The target is small ribosomal subunit protein uS8 from Buchnera aphidicola subsp. Cinara cedri.

Target sequence: MSMQDPIADMITCIRNGQFSNKIFVIVPFSRLKENIVKVLKFEGYIINYKIKKNNNKVLKIFLKYFNGKSVIENIKRISRPSLRRYCNKRNLPIVMNNLGIAIISTSRGVMTDRIAREKGLGGEIICYVD

Starting antibody Fv, numbered sequentially along each chain: VH: QVQLVQSGAELKKPGSSVKVSCKASGYTFTDDEMNWVKQAPGQGLEWIGRIIPSYGNTHYNQDFKDKATLTVDKSTNTAYMELSSLRSEDTAVYYCARLTMTDKMDWGQGTLVTVSS VL: DIQMTQSPSTLSASVGDRVTITCKASENVYDSLSWYQQKPGKAPKLLIYGADKLDTGVPSRFSGSGSGTDFTLTISSLQPDDFATYYCGQDWDQDFTFGQGTKVEVK

Structure prediction before any mutation:
């Protein structure tokens, strides 16, 4: 597959880091990645993230565990460059009967399915997290 | 306004233990790191370890992993450091220090622990 | 462990002098470098975080620069209140480490 997906790369890095019980993972910076990890932090799926720079910028993402198990059980890329996935306000996804979240890119920013529903917004479905 | 207020000075005999408290106010005692730092008389700063209060996760400087134990009580917003098997080399001022998401650090006032026979 | 080496260990200066203190990390710490001021009997006080950002209330005569492994704290015109010991510290990896300190004293 020749099409690049930096968001899928970040999601894979998080998943692999959790499997290896890493304290943090490092990914190349982008505003979209920052907005996604900001949602992950506010929803309690990661401890923290920090932006660090030298010649380039990176995101340092601090992974979260409870009783030896990762707090993120599953994180799945939904919309891809080869096949974009969208929803409107009426068909916003429900993940694991509201036990998880969908991260949605809307005209008003990156947010959860619950916040998008509250604001009456649709958008591109970035990923599911549970 | 963030404040870290530590317990008072301690005079201890060799072989005993001490538990230093650090009570936090003015911020959410959950996601930031609580760090502990040793400063022996006339010497520089030496990091002991950290605890993340919301989950109790700890990481220690290798030199202190058999000496220090870090805990928290979330109901009182208080972090604790226990030093075991005290020796004269453990005589120092001990600081708690909060490291924020934006890399700022807030320091407690310090607690003098004196170990003497 | 990332080792932090400060230079010089002690310096004598007069009010009005430009003072430069350096800090070298044994490996890349990006901009995860802070500078602290400590006066006798007092807790350290944050001056600079993120290598070059002034903490709230710190006078503009203080500045920080550098990234990666080589960092500098500069006091553009030393004031009487600035005679103190200065430390750098890194928080890039899991272990927080400090430089050994630089004492700035009256010439």
């Amino acid at each position: 597959m020749s099409m690049q997906d930096p968001i899928a790369d970040m999601i894979t890095c998080i998943r692999n880091g959790q499997f290896s019980n890493k304290i943090f993972v490092i990914v190349p910076f982008s505003r979209l990645k920052e907005n996604i990890v900001k949602v992950l932090k506010f929803e309690g799926y990661i401890i923290n993230y920090k932006i660090k720079k030298n010649n380039n910028k990176v995101l340092k993402i601090f992974l979260k565990y409870f009783n030896g198990k990762s707090v993120i059980e599953n994180i799945k890329r939904i919309s891809r460059p080869s096949l974009r996935r969208y929803c409107n306000k009426r068909n916003l996804p429900i993940v694991m009967n509201n036990l998880g979240i969908a991260i949605i890119s809307t005209s008003r920013g990156v947010m959860t399915d619950r916040i998008a529903r509250e604001k009456g917004l649709g958008g591109e479905i970035i990923c599911y997290v549970d | 306004q963030v404040q870290l207020v530590q317990s008072g000075a301690e005079l201890k005999k060799p072989g005993s233990s001490v538990k230093v408290s650090c009570k936090a106010s003015g911020y959410t005692f959950t996601d930031d790191e609580m760090n502990w730092v040793k400063q022996a008389p006339g010497q520089g700063l030496e990091w002991i370890g950290r605890i993340i209060p919301s989950y109790g996760n700890t990481h220690y400087n290798q030199d202190f992993k058999d000496k220090a134990t870090l805990t928290v009580d979330k109901s009182t917003n208080t972090a604790y450091m226990e030093l075991s098997s005290l020796r004269s080399e453990d005589t120092a001022v001990y600081y708690c220090a909060r490291l924020t998401m934006t890399d700022k650090m807030d320091w407690g006032q310090g607690t003098l622990v004196t170990v003497s026979s | 462990d990332i080792q932090m080496t400060q230079s010089p260990s002690t310096l004598s200066a007069s009010v009005g002098d430009r003072v430069t203190i350096t800090c070298k990390a044994s490996e890349n710490v990006y901009d995860s470098l802070s500078w602290y001021q400590q006066k006798p009997g007092k807790a350290p006080k944050l001056l600079i975080y993120g290598a070059d950002k002034l903490d709230t209330g710190v006078p503009s005569r203080f500045s920080g620069s550098g990234s990666g492994t080589d960092f500098t704290l500069t006091i553009s015109s030393l004031q009487p209140d600035d005679f103190a010991t200065y430390y750098c510290g890194q928080d890039w990896d899991q272990d927080f480490t400090f430089g050994q300190g630089t004492k700035v004293e009256v010439k």

Every structure and outcome here is a computed prediction, not a measurement.

The first step combines heavy-chain D31W with light-chain N28Y and D91W, and is predicted to diminish binding greatly. The original residues, in CDR-H1, CDR-L1 and CDR-L3, only graze the target. With three bulky aromatics in their place, the antibody cannot be positioned reliably. Crowding is plausible, but no single mutation can be blamed. The starting design remains the incumbent.

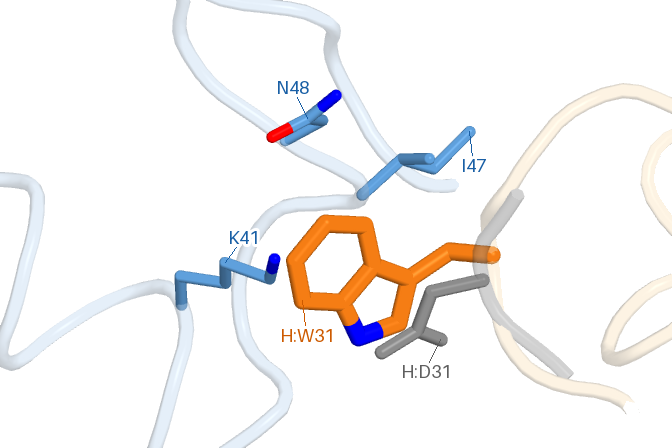
Heavy-chain D31W, overlaid on the earlier pose, with the old side chain gray, the new one orange and target K41, I47 and N48 blue. These views use one predicted model apiece and draw its polar contacts as dashes; a bond that most other predictions lack is treated as absent in the text.

Heavy-chain M101F, in CDR-H3, is predicted to boost binding. Methionine rests against target N48, whereas phenylalanine also reaches I47, K50 and F62. The broad ring probably covers this patch of nonpolar side chains and lysine stem more fully. Elsewhere, light-chain D31 gains contact with target K52, and light-chain D91 forms a salt bridge with target K50. This variant becomes the incumbent.

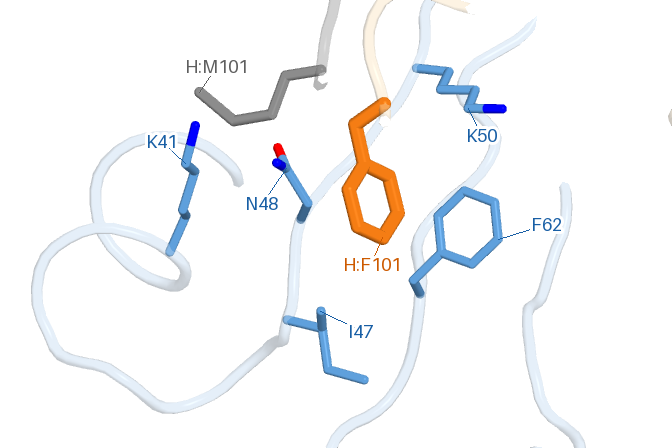
Heavy-chain M101F with target I47, N48, K50 and F62.

With heavy-chain D103Q, also in CDR-H3, predicted binding diminishes sharply. Aspartate forms salt bridges with target K50 and K52, while the glutamine variant has no dependable placement. Glutamine can hydrogen bond but is uncharged, which suggests that these lysines need a negative partner. Aspartate stays.

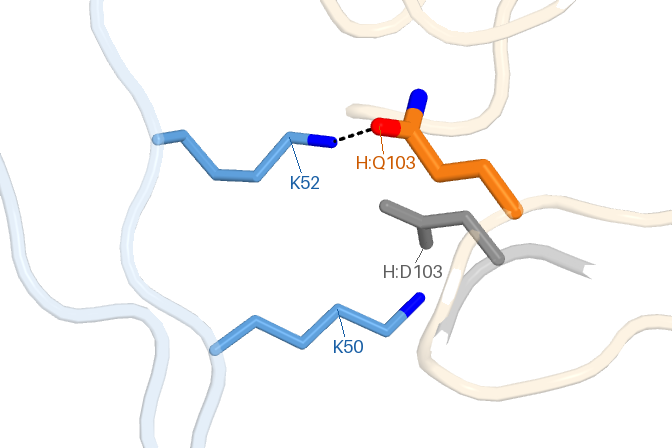
Heavy-chain D103Q with target K50 and K52.

The next step joins heavy-chain R50N and D103G to light-chain D31V, and is predicted to diminish binding severely. Heavy-chain R50, in CDR-H2, only brushes target I23, but both aspartates pair with target lysines. The variant's binding geometry is uncertain. Lost charge pairing is a likely contributor, though the three effects cannot be separated, and the set is discarded.

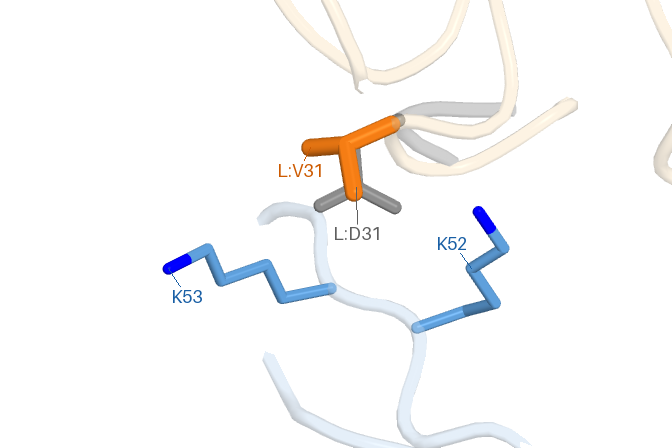
Light-chain D31V, overlaid on the earlier pose, with target K52 and K53.

Heavy-chain Y55F, in CDR-H2, leaves predicted binding about the same. Without its hydroxyl, the ring still lies against target I47 and exchanges K64 for Y65, apparently an even trade. The incumbent keeps tyrosine.

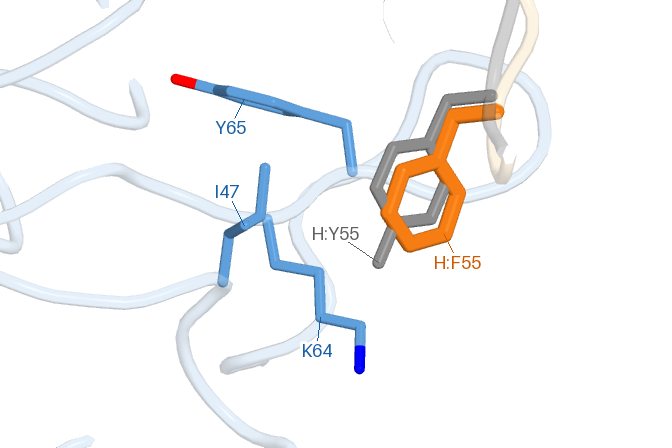
Heavy-chain Y55F with target I47, K64 and Y65.

Together, heavy-chain N57L and T100D and light-chain W92F are predicted to boost binding. In CDR-H2, asparagine had no steady partner, but leucine meets target N21, I23 and Y65, and heavy-chain R50 and I52 also settle against I23. Heavy-chain residue 100, in CDR-H3, only skims target K50 before and after. In CDR-L3, the smaller ring keeps target I26, K52 and V58 and loses its packing with K60, although the backbone hydrogen bond to that lysine survives.

Light-chain Q94 gains a hydrogen bond to the target F24 backbone, while light-chain D91 loses its salt bridge and heavy-chain Y55 leaves target K64. Better burial of target I23 may explain the gain, but no mutation is isolated. All three enter the incumbent.

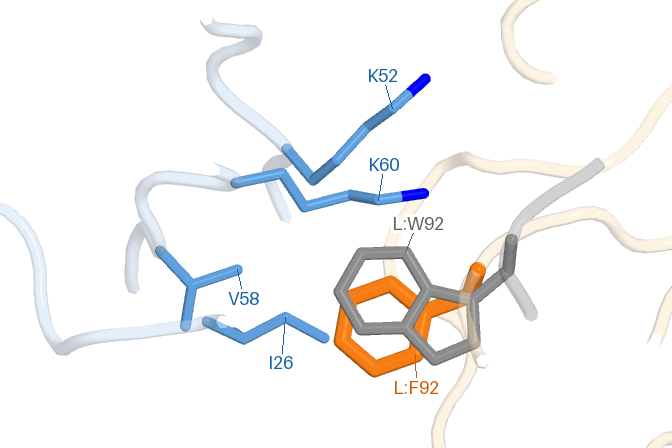
Light-chain W92F with target I26, K52, V58 and K60.

Light-chain D31T, in CDR-L1, is expected to diminish binding greatly. Threonine preserves the backbone-to-backbone hydrogen bond with target K53 but loses aspartate's additional bond to that backbone and its packing there. Light-chain N28 also loses a hydrogen bond to target N54. Aspartate, which is retained, seems to steady the loop against this lysine-rich strand.

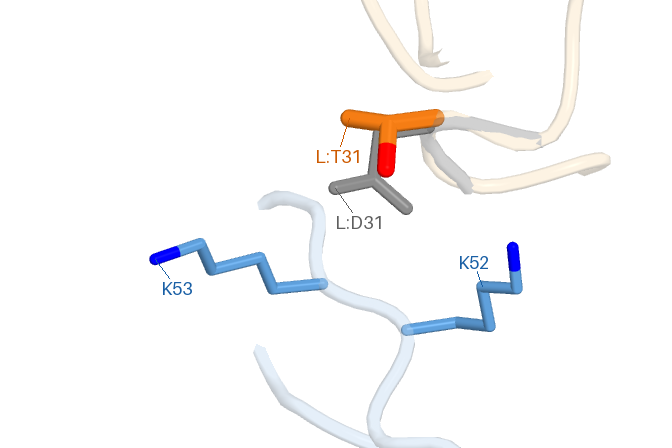
Light-chain D31T with target K52 and K53.

Predicted binding hardly moves with heavy-chain Y55L. Leucine maintains contact with target I47 and Y65 but lacks the hydrogen bond that tyrosine now makes to the target L63 backbone. Nonpolar contact may be the main job here. The incumbent stands.

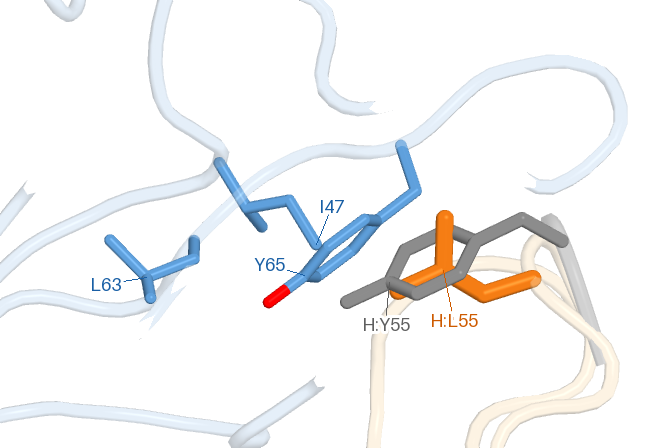
Heavy-chain Y55L with target I47, L63 and Y65.

Heavy-chain L57M has little predicted effect on binding. Both side chains lie against target N21, I23 and Y65, suggesting that either hydrophobic shape serves. Leucine is kept.

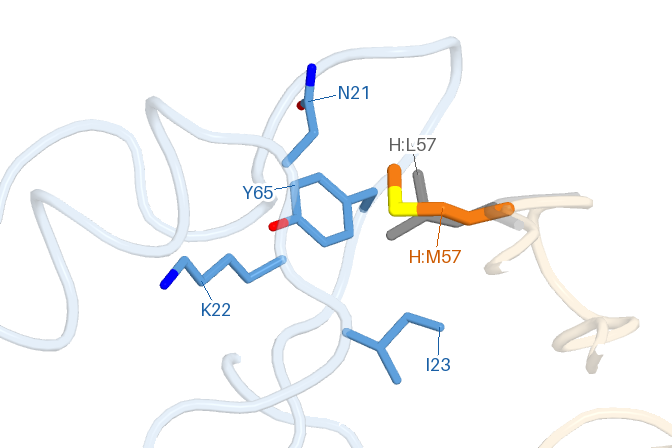
Heavy-chain L57M with target N21, I23 and Y65.

For light-chain Q94M, in CDR-L3, modelled binding is essentially unchanged. Methionine still touches target F24 and adds I23, perhaps offsetting the loss of glutamine's hydrogen bond to the F24 backbone. The mutation is not adopted.

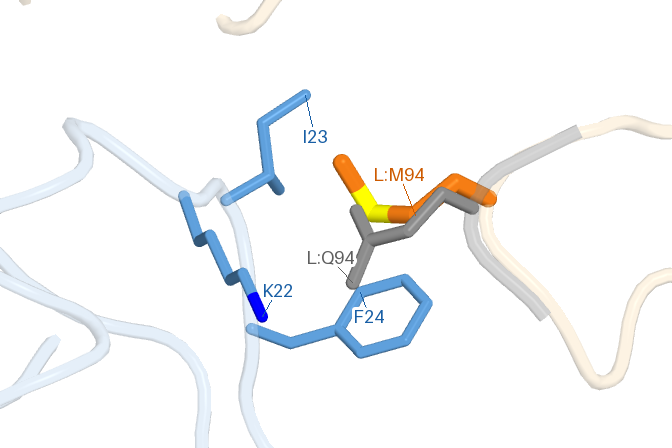
Light-chain Q94M with target K22, I23 and F24.

Heavy-chain Y55F, tried again on the current incumbent, is predicted to boost binding. Phenylalanine gives up the hydrogen bond to target L63, keeps I47 and Y65, and adds K64. Earlier, the same mutation merely swapped one neighbor for another. The intervening mutations, perhaps nearby heavy-chain N57L, may have altered how the ring sits, so a neutral result need not hold in a new background. Phenylalanine joins the incumbent.

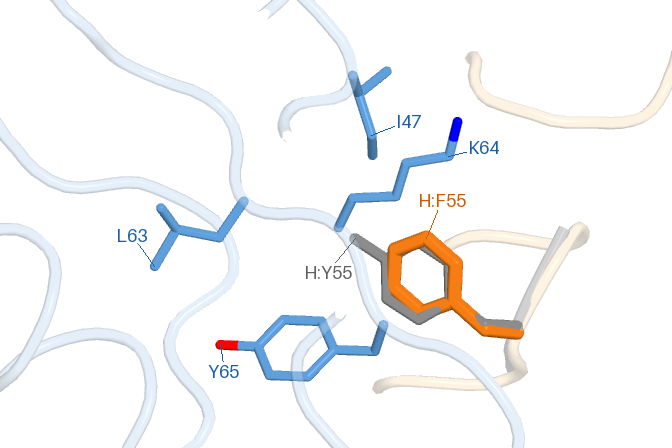
Heavy-chain Y55F with target I47, L63, K64 and Y65.

Combining heavy-chain F101W and D103G with light-chain F92Y is predicted to diminish binding steeply. Tryptophan keeps the old ring's partners and adds a backbone hydrogen bond to target K50. Glycine, however, forfeits the salt bridges to target K50 and K52, and tyrosine loses contact with K52 and V58. The missing charge is a likely cause, so this step says little about tryptophan alone. None is carried forward.

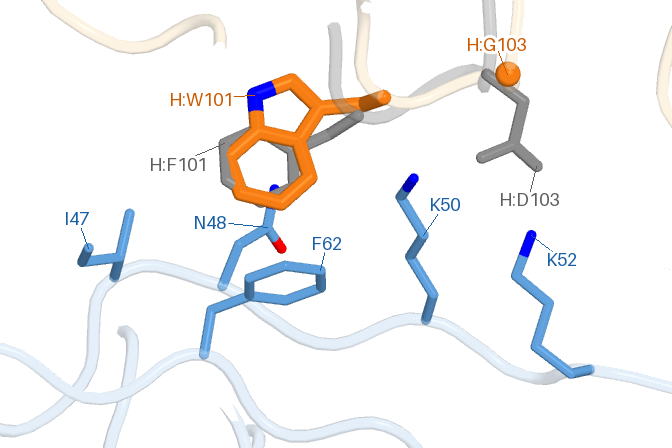
Heavy-chain F101W and D103G with target I47, N48, K50, K52 and F62.

Light-chain S32G, in CDR-L1, holds predicted binding roughly level. Serine's hydrogen bond to target K52 disappears, as does the one from light-chain framework residue S67 to target N54. A new salt bridge between light-chain D31 and target K52 may compensate. Serine remains.

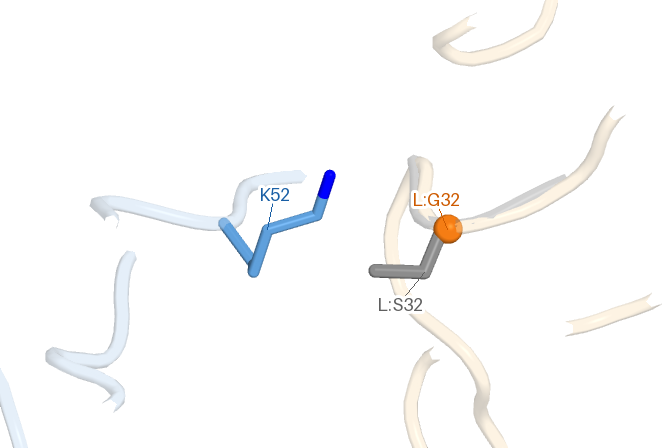
Light-chain S32G with target K52.

Heavy-chain D103S greatly diminishes predicted binding. Serine scarcely reaches target K52, and the salt bridges vanish. Heavy-chain F101 gains a backbone hydrogen bond to target K50, while light-chain S67 loses its bond to target N54. Since neither a short nor a long neutral side chain replaces aspartate, charge is probably what matters. The incumbent is unchanged.

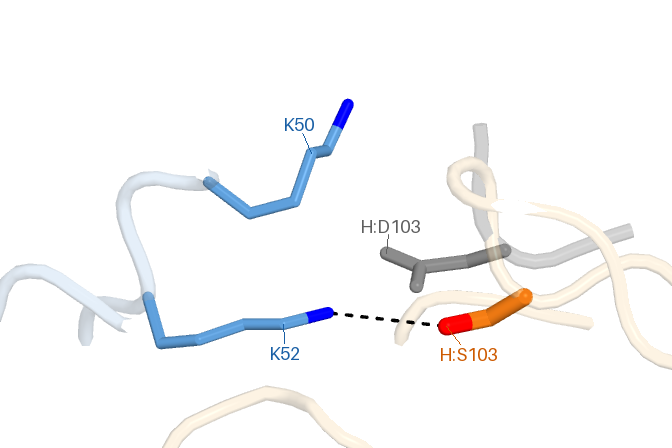
Heavy-chain D103S with target K50 and K52.

Light-chain D55Q, in CDR-L2, makes no appreciable difference to predicted binding. Neither residue has a lasting target contact, which probably explains why this charge is dispensable. The mutation is set aside.

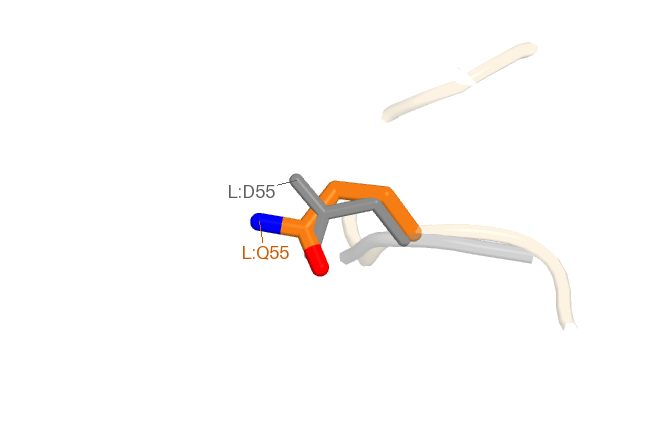
Light-chain D55Q, with no target residue near enough to draw.

After light-chain Y30D, in CDR-L1, binding is predicted to diminish drastically. Tyrosine spreads across target K52, K53, N54, N56 and V58, whereas the aspartate variant yields no trustworthy arrangement. Even beside lysines, a negative charge apparently cannot replace a broad ring. Tyrosine stays.

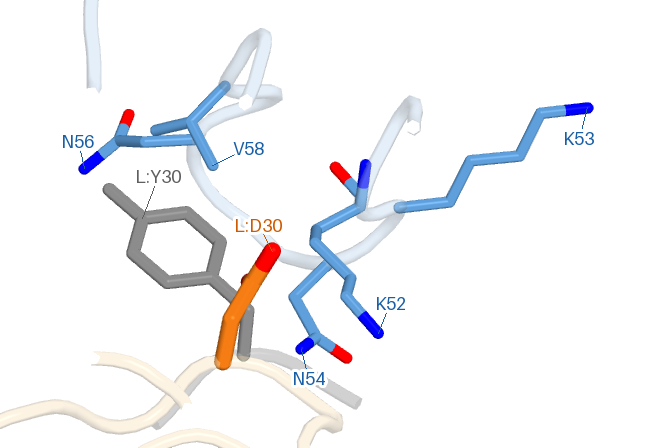
Light-chain Y30D with target K52, K53, N54, N56 and V58.

Heavy-chain F101I with light-chain S32G and Q94S is predicted to diminish binding by a wide margin. Isoleucine keeps target N48 and K50 but misses I47 and F62. Light-chain G32 and S94 lose the hydrogen bonds to target K52 and F24, respectively, and heavy-chain R50 and I52 withdraw from target I23. Because S32G alone is neutral, suspicion falls on the other two mutations or on the combination. The incumbent holds.

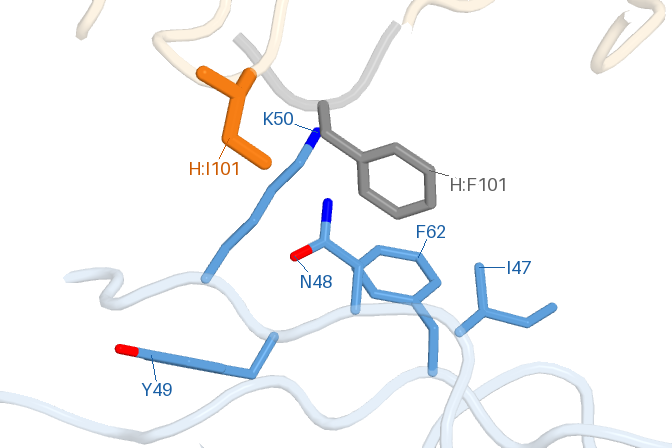
Heavy-chain F101I with target I47, N48, K50 and F62.

The best design carries heavy-chain Y55F, N57L, T100D and M101F and light-chain W92F. Together they are predicted to boost binding greatly over the start, with a confidently modelled interface.

Final sequence: VH: QVQLVQSGAELKKPGSSVKVSCKASGYTFTDDEMNWVKQAPGQGLEWIGRIIPSFGLTHYNQDFKDKATLTVDKSTNTAYMELSSLRSEDTAVYYCARLDFTDKMDWGQGTLVTVSS VL: DIQMTQSPSTLSASVGDRVTITCKASENVYDSLSWYQQKPGKAPKLLIYGADKLDTGVPSRFSGSGSGTDFTLTISSLQPDDFATYYCGQDFDQDFTFGQGTKVEVK

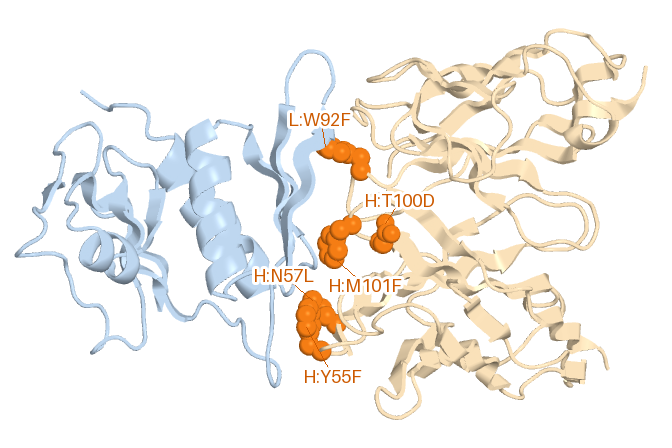
The final complex, with the target pale blue, the antibody pale orange and side chains that differ from the start as orange spheres.

Against this target, the predictions favor acidic residues at particular lysines: heavy-chain D103 at target K50 and K52, and light-chain D31 at target K52 and K53. They also favor aromatic rings, with heavy-chain F101 over target I47 and F62, light-chain Y30 along the stretch from target K52 to V58, and light-chain F92 beside target I26. Hydrophobic side chains suit the surface around target I23 and Y65, with phenylalanine at heavy-chain 55 and leucine or methionine at heavy-chain 57. Light-chain positions 32, 55 and 94 each tolerate the single mutation tried. The changes to avoid are neutralizing either key aspartate, trading the light-chain Y30 ring for a small acid, and adding several bulky aromatics at the interface rim at once.